Mutational trials of a minibinder against a Pyrobaculum homing endonuclease domain protein

The starting design is a 73-residue minibinder that lays the first of its three helices across a mostly helical face of the target, a DOD-type homing endonuclease domain-containing protein from Pyrobaculum. All structures, and all gains, losses and ties, are computed rather than measured.

Target sequence: MRDARERLNRLIGFLVGDGFYYMKRSRKNYLVGFVQSSKRREILEVYKSLLSIIFNRKSIEERAPNNVVKVYIYSKDAYYFFKEIKDDSAKYFRQLPPEEKIKFLGGFTDAEGTVKRDRIILYNANRDLLIEIQEFLKTLGVRSTLHYHHGAYELHIWEKRSREIIMALCKNYSSKISSLFS

Starting design: MKKFDRWELRIEATQLYFVFQMFGIEKGVKNADKKARKLFKKIWKIIKKNPDGSKPLEKAAEEFYKEIKKEIK

A model of the two together, with the target as the first chain:
């Protein structure tokens, strides 16, 4: 049960970053999915699998222009679940237990993170979400600064000790972070 | 009368639904998806009828865990 909950929050973190939900009223079709570069095959396969397994639905992969892939499922239950989370993702993150916040961050980093030797940067348009993440990271001794550039907010984790803490905690829950250890 | 956040209750109930569905399927529970959804609908009805207390939700969640545990070895 714990492992299943951990996979769920990793997926939710990813979907909050790169996810979409959609309802076609004329046919009462309810979609949940994500958009990703076709060149990032590992991330595509991980989250396509999680999407299918967690919601127990067959995932559909569609090609879009500019090397973009759209992966989605049909599910009314998943649609309303994700919509409610996406509509207030800061509140969702805040109410998670600390261990589940780590799994969320793993998935969120895979969607919105730049992971480099000298910094980790998390991008999002939702300032309140990044503030909740920053406040949580402070409780772990992780220092970060919040910036605004080019229509998005950026949470920068530049300090070496801070990067080491978050990388160790999220190692098993982020493909981008785990790739640094191989 | 204790007021609780209905948003949080919906999220938690729905999260339990998907977690138990996935766990039940992985453990080979027959009709795990239908059982999980049936229990979710039961929890949802309890939430609608008991807006003022967390105790009915707590009891419903415990019964949900018990039902799932009976199916899992």
């Amino acid at each position: 049960m714990r492992d299943a909950r951990e996979r769920l929050n990793r997926l939710i973190g990813f979907l909050v970053g790169d996810g979409f939900y959609y309802m076609k009223r004329s046919r009462k079709n309810y979609l949940v999915g994500f958009v990703q570069s076709s060149k990032r095959r590992e991330i595509l396969e991980v989250y396509k699998s999680l999407l299918s397994i967690i919601f127990n639905r067959k995932s559909i992969e569609e090609r879009a222009p500019n090397n973009v892939v759209k992966v989605y499922i049909y599910s009314k239950d998943a649609y309303y679940f994700f919509k409610e989370i996406k509509d207030d993702s800061a509140k969702y993150f805040r109410q998670l237990p600390p261990e589940e916040k780590i799994k969320f961050l793993g998935g969120f980093t895979d969607a919105e993170g730049t992971v480099k030797r000298d910094r980790i940067i998390l991008y999002n348009a939702n300032r309140d979400l990044l503030i909740e993440i920053q406040e949580f990271l402070k409780t772990l001794g992780v220092r970060s600064t919040l910036h605004y550039h080019h229509g998005a907010y950026e949470l920068h984790i530049w300090e070496k000790r801070s990067r080491e803490i978050i990388m160790a905690l999220c190692k098993n829950y982020s493909s981008k972070i785990s790739s640094l250890f191989s | 009368m204790k007021k609780f956040d209905r948003w949080e209750l919906r999220i938690e109930a729905t999260q339990l639904y998907f977690v138990f569905q996935m766990f039940g399927i992985e453990k080979g529970v027959k009709n795990a998806d239908k059982k999980a959804r049936k229990l979710f609908k039961k929890i949802w009805k309890i939430i609608k009828k008991n807006p003022d207390g967390s105790k009915p939700l707590e009891k419903a969640a415990e019964e949900f865990y018990k039902e799932i545990k009976k199916e899992i070895k």

At the centre, binder Ile11, Thr14, Gln15 and Phe18 surround target Phe81. Further along, binder Val19, Met22 and Phe23 cover a largely nonpolar patch that includes target Met1, Ala4, Leu8 and Ile53. Salt bridges to target Arg7, Asp77, Glu84 and Lys91 line the rim. All mutations are made in the binder, on the best design so far, called the incumbent.

Trial 1 changes tyrosine 17 to arginine, phenylalanine 23 to tyrosine and isoleucine 25 to asparagine. The old residues touch target Asp77, Met1 and Asn56, respectively. The variant's predicted affinity sinks below the incumbent's. Arg17 trades a hydrogen bond for a salt bridge with target Asp77, but Asn25 hardly reaches target Asn56, and the lost packing may outweigh the new charge pair.

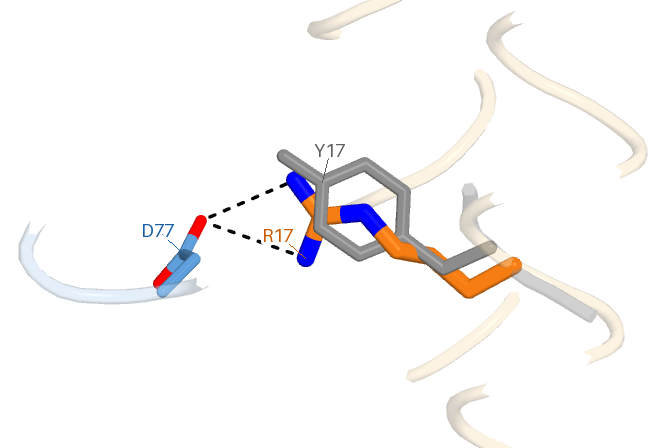
Tyrosine 17 to arginine beside target Asp77, with the old side chain gray, the new one orange and the target blue. Throughout, dashed lines are the polar contacts of just the one model drawn; the text follows the consensus of the predictions, so the two can differ.

Trial 2 changes glutamine 15 to tyrosine and isoleucine 25 to histidine. Gln15 rests against target Leu8 and Phe81, and Ile25 against target Asn56. According to the prediction, the pair makes the binder far worse at holding the target. No reliable binding arrangement emerges, possibly because a rigid ring crowds position 15.

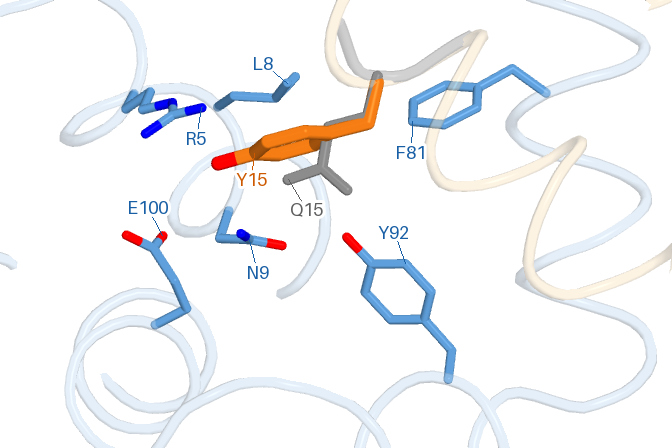
Glutamine 15 to tyrosine among target Arg5, Leu8, Phe81 and Tyr92.

Trial 3 combines glutamine 15 to tyrosine with phenylalanine 18 to methionine and aspartate 33 to asparagine. Phe18 sits among target Phe55, Asp77, Ala78 and Phe81, while Asp33 grazes target Asn56. Following these mutations, the target is expected to be bound far more weakly. The binder's placement is uncertain, and either central mutation could be responsible.

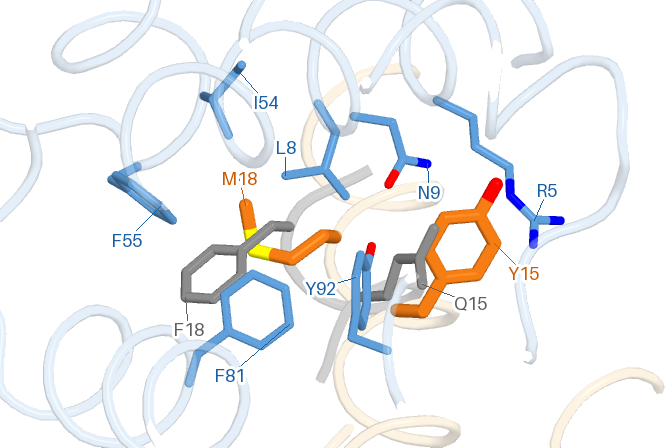
Phenylalanine 18 to methionine and glutamine 15 to tyrosine, overlaid on the earlier pose near target Leu8, Phe55 and Phe81.

Trial 4 changes the central phenylalanine 18 to tryptophan and glutamine 21, which touches target Asn56, to phenylalanine. Computed affinity falls far below the incumbent's. The model finds no dependable pose, and the two larger side chains may be hard to accommodate.

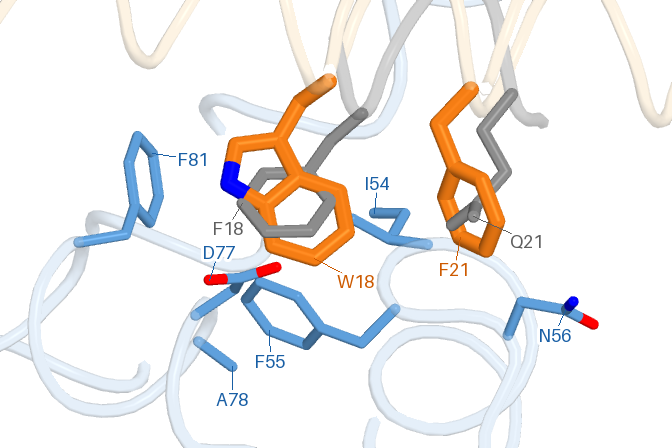
Phenylalanine 18 to tryptophan and glutamine 21 to phenylalanine near target Phe55, Asn56 and Phe81.

Trial 5 changes phenylalanine 20 to tryptophan and aspartate 33 to tyrosine. Phe20 lies against target Met1, and Asp33 just reaches target Asn56. The prediction makes this binder much worse at holding the target. Trp20 still meets target Met1 and Tyr33 makes no lasting contact, small differences that do not explain the loss.

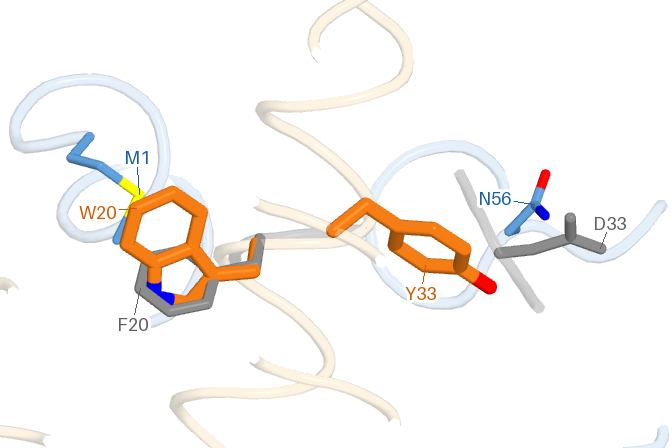
Phenylalanine 20 to tryptophan and aspartate 33 to tyrosine with target Met1 and Asn56.

Trial 6 pairs arginine 10 to isoleucine with phenylalanine 18 to tryptophan. Arg10 forms a salt bridge with target Glu84. After these changes, the target is predicted to be bound far less well. Neither variant with Trp18 can be placed reliably, which casts suspicion on the larger ring without isolating it.

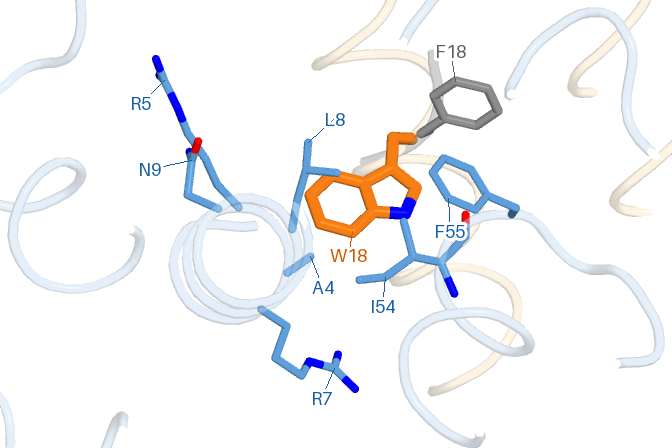
Phenylalanine 18 to tryptophan, overlaid on the earlier pose near target Leu8, Ile54 and Phe55.

Trial 7 changes valine 19 to isoleucine, phenylalanine 23 to isoleucine and arginine 37 to lysine. Val19 touches target Met1, Ala4, Arg5 and Leu8, Phe23 touches target Met1, and Arg37 pairs with target Asp77. Predicted affinity rises above the incumbent's, and all three mutations are carried forward. Ile19 gives up target Met1, Ile23 covers both target Met1 and Ala4, and Lys37 keeps the salt bridge. The two isoleucines may fit this nonpolar patch more closely.

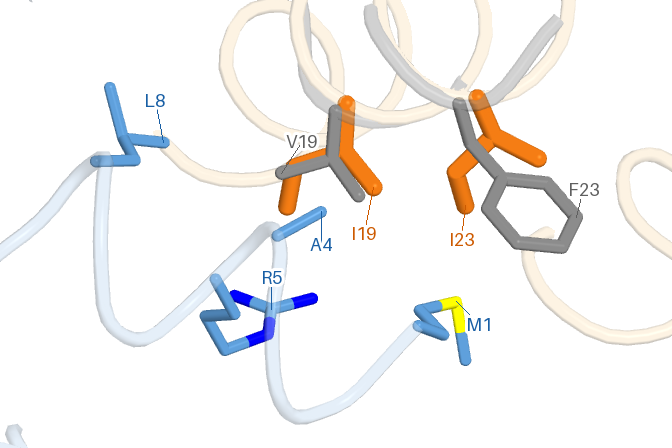
Valine 19 to isoleucine and phenylalanine 23 to isoleucine against target Met1, Ala4, Arg5 and Leu8.

Trial 8 changes glutamate 12 to glutamine, leucine 16 to phenylalanine and the central phenylalanine 18 to histidine. Glu12 forms a salt bridge with target Arg5, which Leu16 brushes. According to the model, the binder becomes far worse at holding the target. Its pose is unresolved, plausibly because it loses a charge pair and puts a polar ring between the target's phenylalanines.

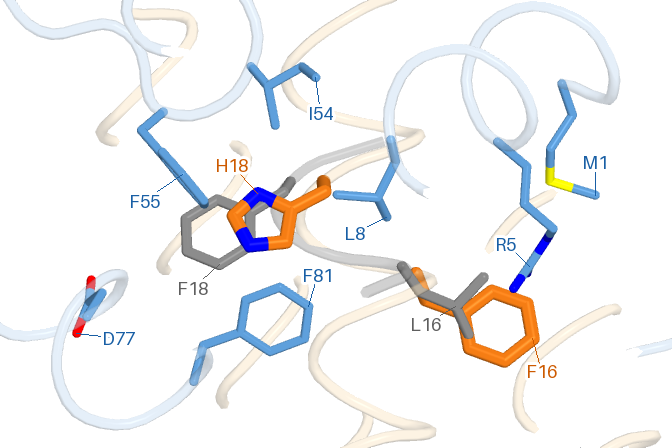
Phenylalanine 18 to histidine and leucine 16 to phenylalanine, overlaid on the earlier pose near target Arg5, Phe55 and Phe81.

Trial 9 changes glutamate 8 to aspartate, glutamine 21 to serine and lysine 37 to histidine. The old residues meet target Lys91, Asn56 and Asp77, respectively. Following these mutations, the target is expected to be held much more weakly. Asp8 loses its contact, Ser21 nearly does, and His37 offers a hydrogen bond in place of a salt bridge. Binder Glu12 also parts from target Arg5. The shorter side chains probably lack the reach these rim sites need.

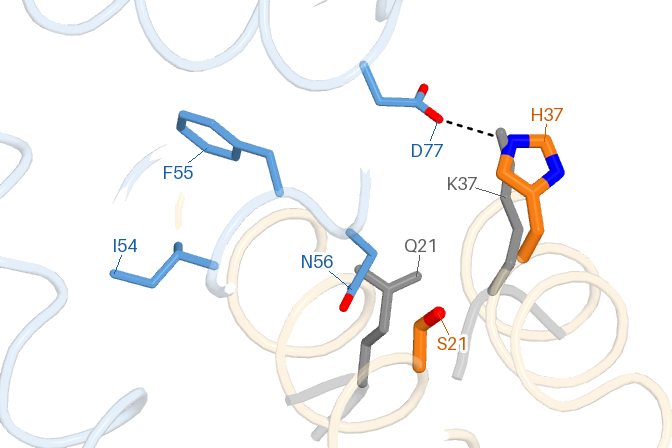
Glutamine 21 to serine and lysine 37 to histidine near target Asn56 and Asp77.

Trial 10 changes tryptophan 7 to asparagine, glutamine 15 to leucine and glutamate 26 to tryptophan. Trp7 lies against target Glu84, Lys91 and Tyr92, Gln15 now hydrogen-bonds to target Arg5 and Tyr92, and Glu26 pairs with target Arg7. Modelled affinity drops far below the incumbent's. No trustworthy pose remains, perhaps because both ends and the middle of the interface are disturbed together.

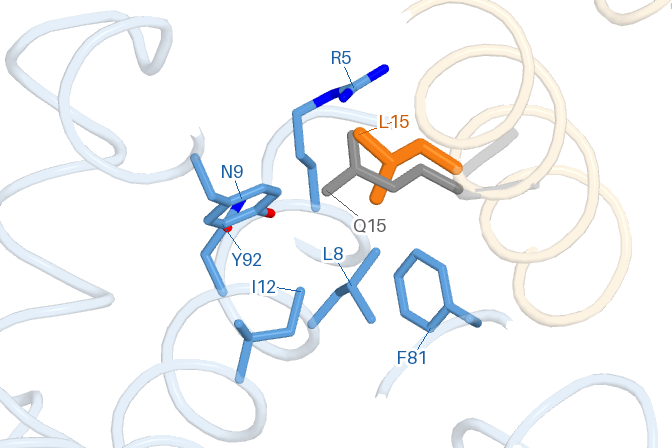
Glutamine 15 to leucine, overlaid on the earlier pose near target Arg5, Phe81 and Tyr92.

Trial 11 changes arginine 10 to glutamine and glutamine 15 to methionine, replacing the polar partners of target Glu84, Arg5 and Tyr92. The prediction leaves the binder about as good at holding the target, and the incumbent stays. Gln10 makes no stable contact, while Met15 nestles against target Leu8, Phe81 and Tyr92. Either the lost polar bonds matter little or flexible nonpolar packing offsets them.

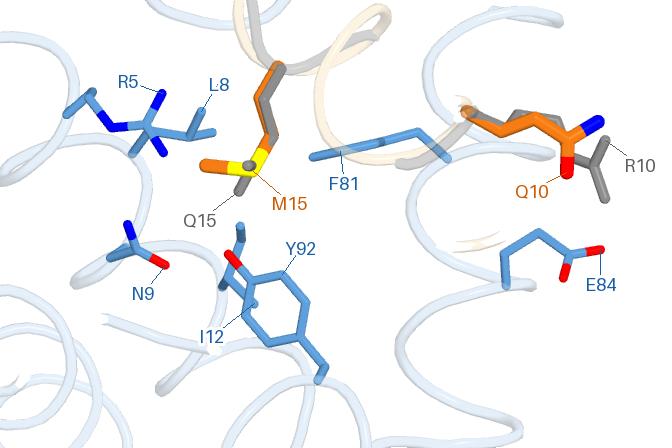
Glutamine 15 to methionine and arginine 10 to glutamine near target Leu8, Phe81, Glu84 and Tyr92.

Trial 12 changes lysine 2 to arginine, the central glutamine 15 to serine and methionine 22 to leucine. Lys2 has no regular partner, and Met22 touches target Ala4, Ile53 and Ile54. With these mutations, the target is predicted to be bound better, and all three are kept. Arg2 grazes target Gln95, Ser15 only skims target Arg5, Leu8 and Phe81, and Leu22 retains target Ala4 and Ile53. Added contact does not explain the gain, though a small residue at position 15 may help the helix settle.

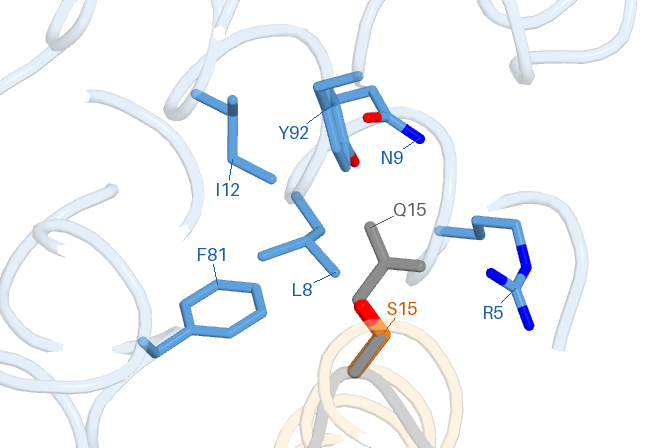
Glutamine 15 to serine near target Arg5, Leu8, Phe81 and Tyr92.

Trial 13 changes glutamate 12 to leucine, glutamine 21 to arginine and isoleucine 25 to lysine. Glu12 pairs with target Arg5, and the other two flank target Asn56. Predicted affinity sinks far below the incumbent's. Leu12 loses the salt bridge, Lys25 keeps its neighbour, and Arg21 hydrogen-bonds to the backbone of target Phe55 while approaching target Arg57. The broken bridge and the added positive charge are both plausible causes.

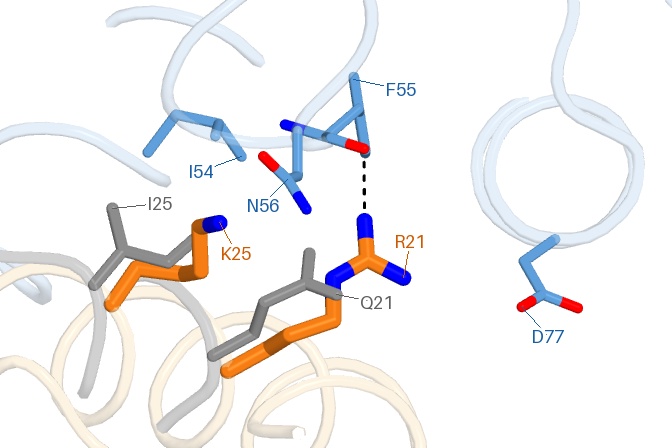
Glutamine 21 to arginine and isoleucine 25 to lysine near target Ile54, Phe55 and Asn56.

Trial 14 changes isoleucine 11 to histidine, leucine 22 to tyrosine and tyrosine 65 to phenylalanine. Ile11 sits among target Phe81, Glu84, Ile85 and Tyr92, Leu22 meets target Ala4 and Ile53, and Tyr65 touches target Met1. By the prediction, the binder holds the target far less well. It has no well-defined pose, suggesting that polar rings suit one or both aliphatic sites poorly.

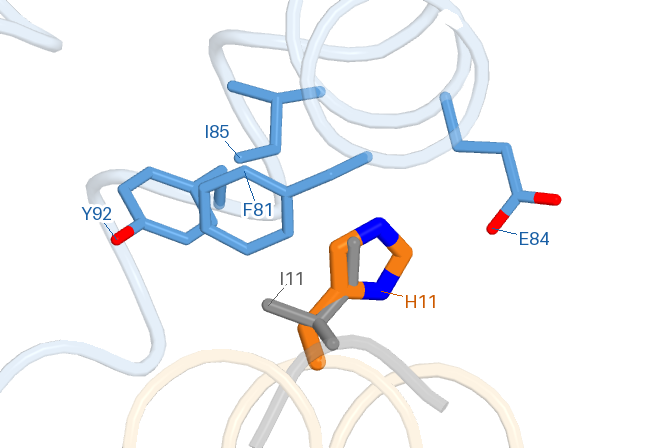
Isoleucine 11 to histidine among target Phe81, Glu84, Ile85 and Tyr92.

Trial 15 changes phenylalanine 4 to leucine and tryptophan 44 to arginine. Neither old residue consistently touches the target. Following these mutations, the target is expected to be bound better, and the variant becomes the incumbent. The new residues also stay off the interface, so contacts do not account for the gain.

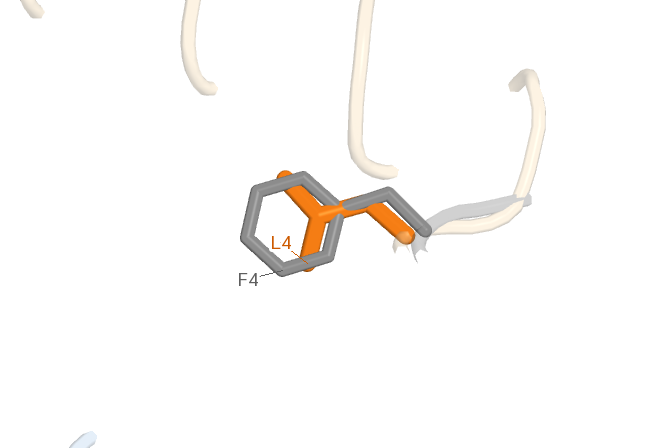
Phenylalanine 4 to leucine, with no target residue close enough to draw.

Trial 16 changes glutamine 21 to arginine and serine 54 to threonine. Gln21 leans on target Asn56, while binder Ser54 has no stable target partner. Computed affinity climbs above the incumbent's, and both mutations are retained. Arg21 hydrogen-bonds to the backbone of target Ile54 and Phe55 and lies along target Phe55 and Asn56, while Thr54 stays out of contact. These bonds probably outweigh the nearby charge of target Arg57 and a lost hydrogen bond between binder Tyr17 and target Asp77. The loss in trial 13 therefore more likely involves Leu12 or Lys25.

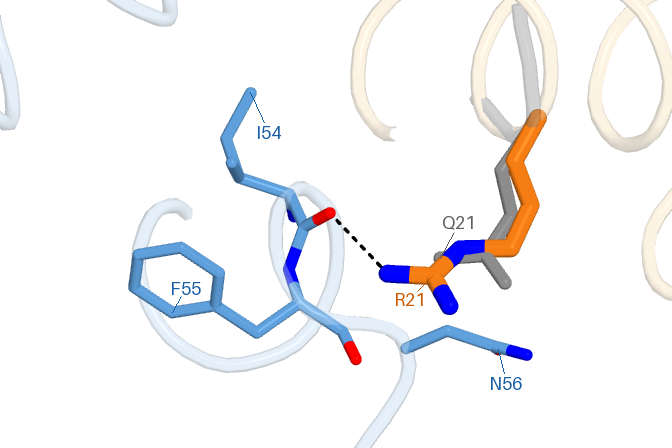
Glutamine 21 to arginine beside target Ile54, Phe55 and Asn56.

Trial 17 changes glutamate 12 to tyrosine, isoleucine 23 to tryptophan and glutamate 26 to aspartate. The glutamates pair with target Arg5 and Arg7, and Ile23 covers target Met1 and Ala4. According to the prediction, the binder becomes worse at holding the target. Tyr12 loses its salt bridge and Trp23 loses target Ala4, while Asp26 keeps its bridge but sits near the like charge of target Asp3. Each could contribute.

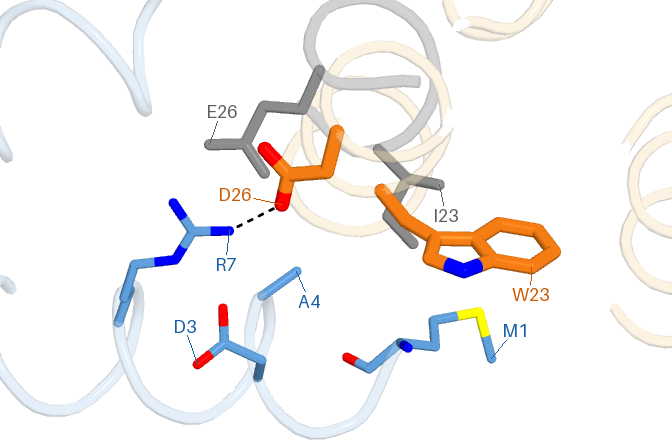
Isoleucine 23 to tryptophan and glutamate 26 to aspartate near target Met1, Asp3, Ala4 and Arg7.

Trial 18 changes glutamate 12 to leucine, arginine 21 to methionine and aspartate 52 to threonine. Glu12 pairs with target Arg5, Arg21 bonds to the target backbone, and Asp52 has no lasting contact. After these mutations, the target is predicted to be bound far more weakly. Of the new residues, only Met21 makes a steady contact, with target Asn56. Losing the salt bridge and backbone bonds probably costs more than is regained elsewhere, including the hydrogen bond from binder Tyr17.

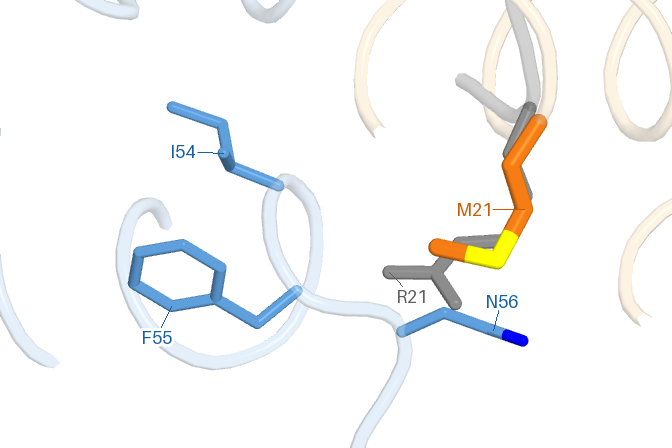
Arginine 21 to methionine beside target Ile54, Phe55 and Asn56.

The best design is the variant from trial 16, which accumulates the mutations of trials 7, 12, 15 and 16. It is predicted to bind far better than the starting design, and its interface is modelled with confidence.

Final design: MRKLDRWELRIEATSLYFIFRLIGIEKGVKNADKKAKKLFKKIRKIIKKNPDGTKPLEKAAEEFYKEIKKEIK

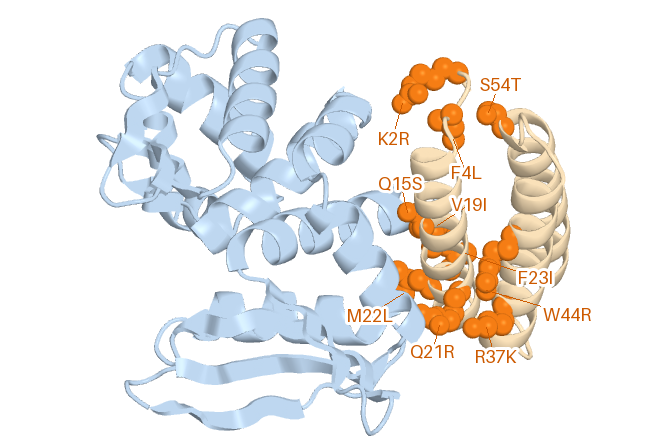
The final complex, with the target pale blue, the binder pale orange and side chains that differ from the start as orange spheres.

The predictions favor a helix with a closely fitted nonpolar face. Binder Trp7 and Ile11 lie against target Tyr92, and Phe18 sits between target Phe55 and Phe81. Branched aliphatic residues at binder positions 19, 22 and 23 cover the patch around target Ala4, while position 15 accepts a small serine or a flexible glutamine or methionine. At the rim, the predictions favor long charged side chains: Glu12 for target Arg5, Glu26 for target Arg7, Lys37 for target Asp77, and Arg21 for the backbone of target Ile54 and Phe55. They disfavor replacing binder Phe18 or Glu12, placing rings at positions 11, 15 or 22, and shortening several rim residues at once. Because every trial combines mutations, these preferences for single positions remain inferences.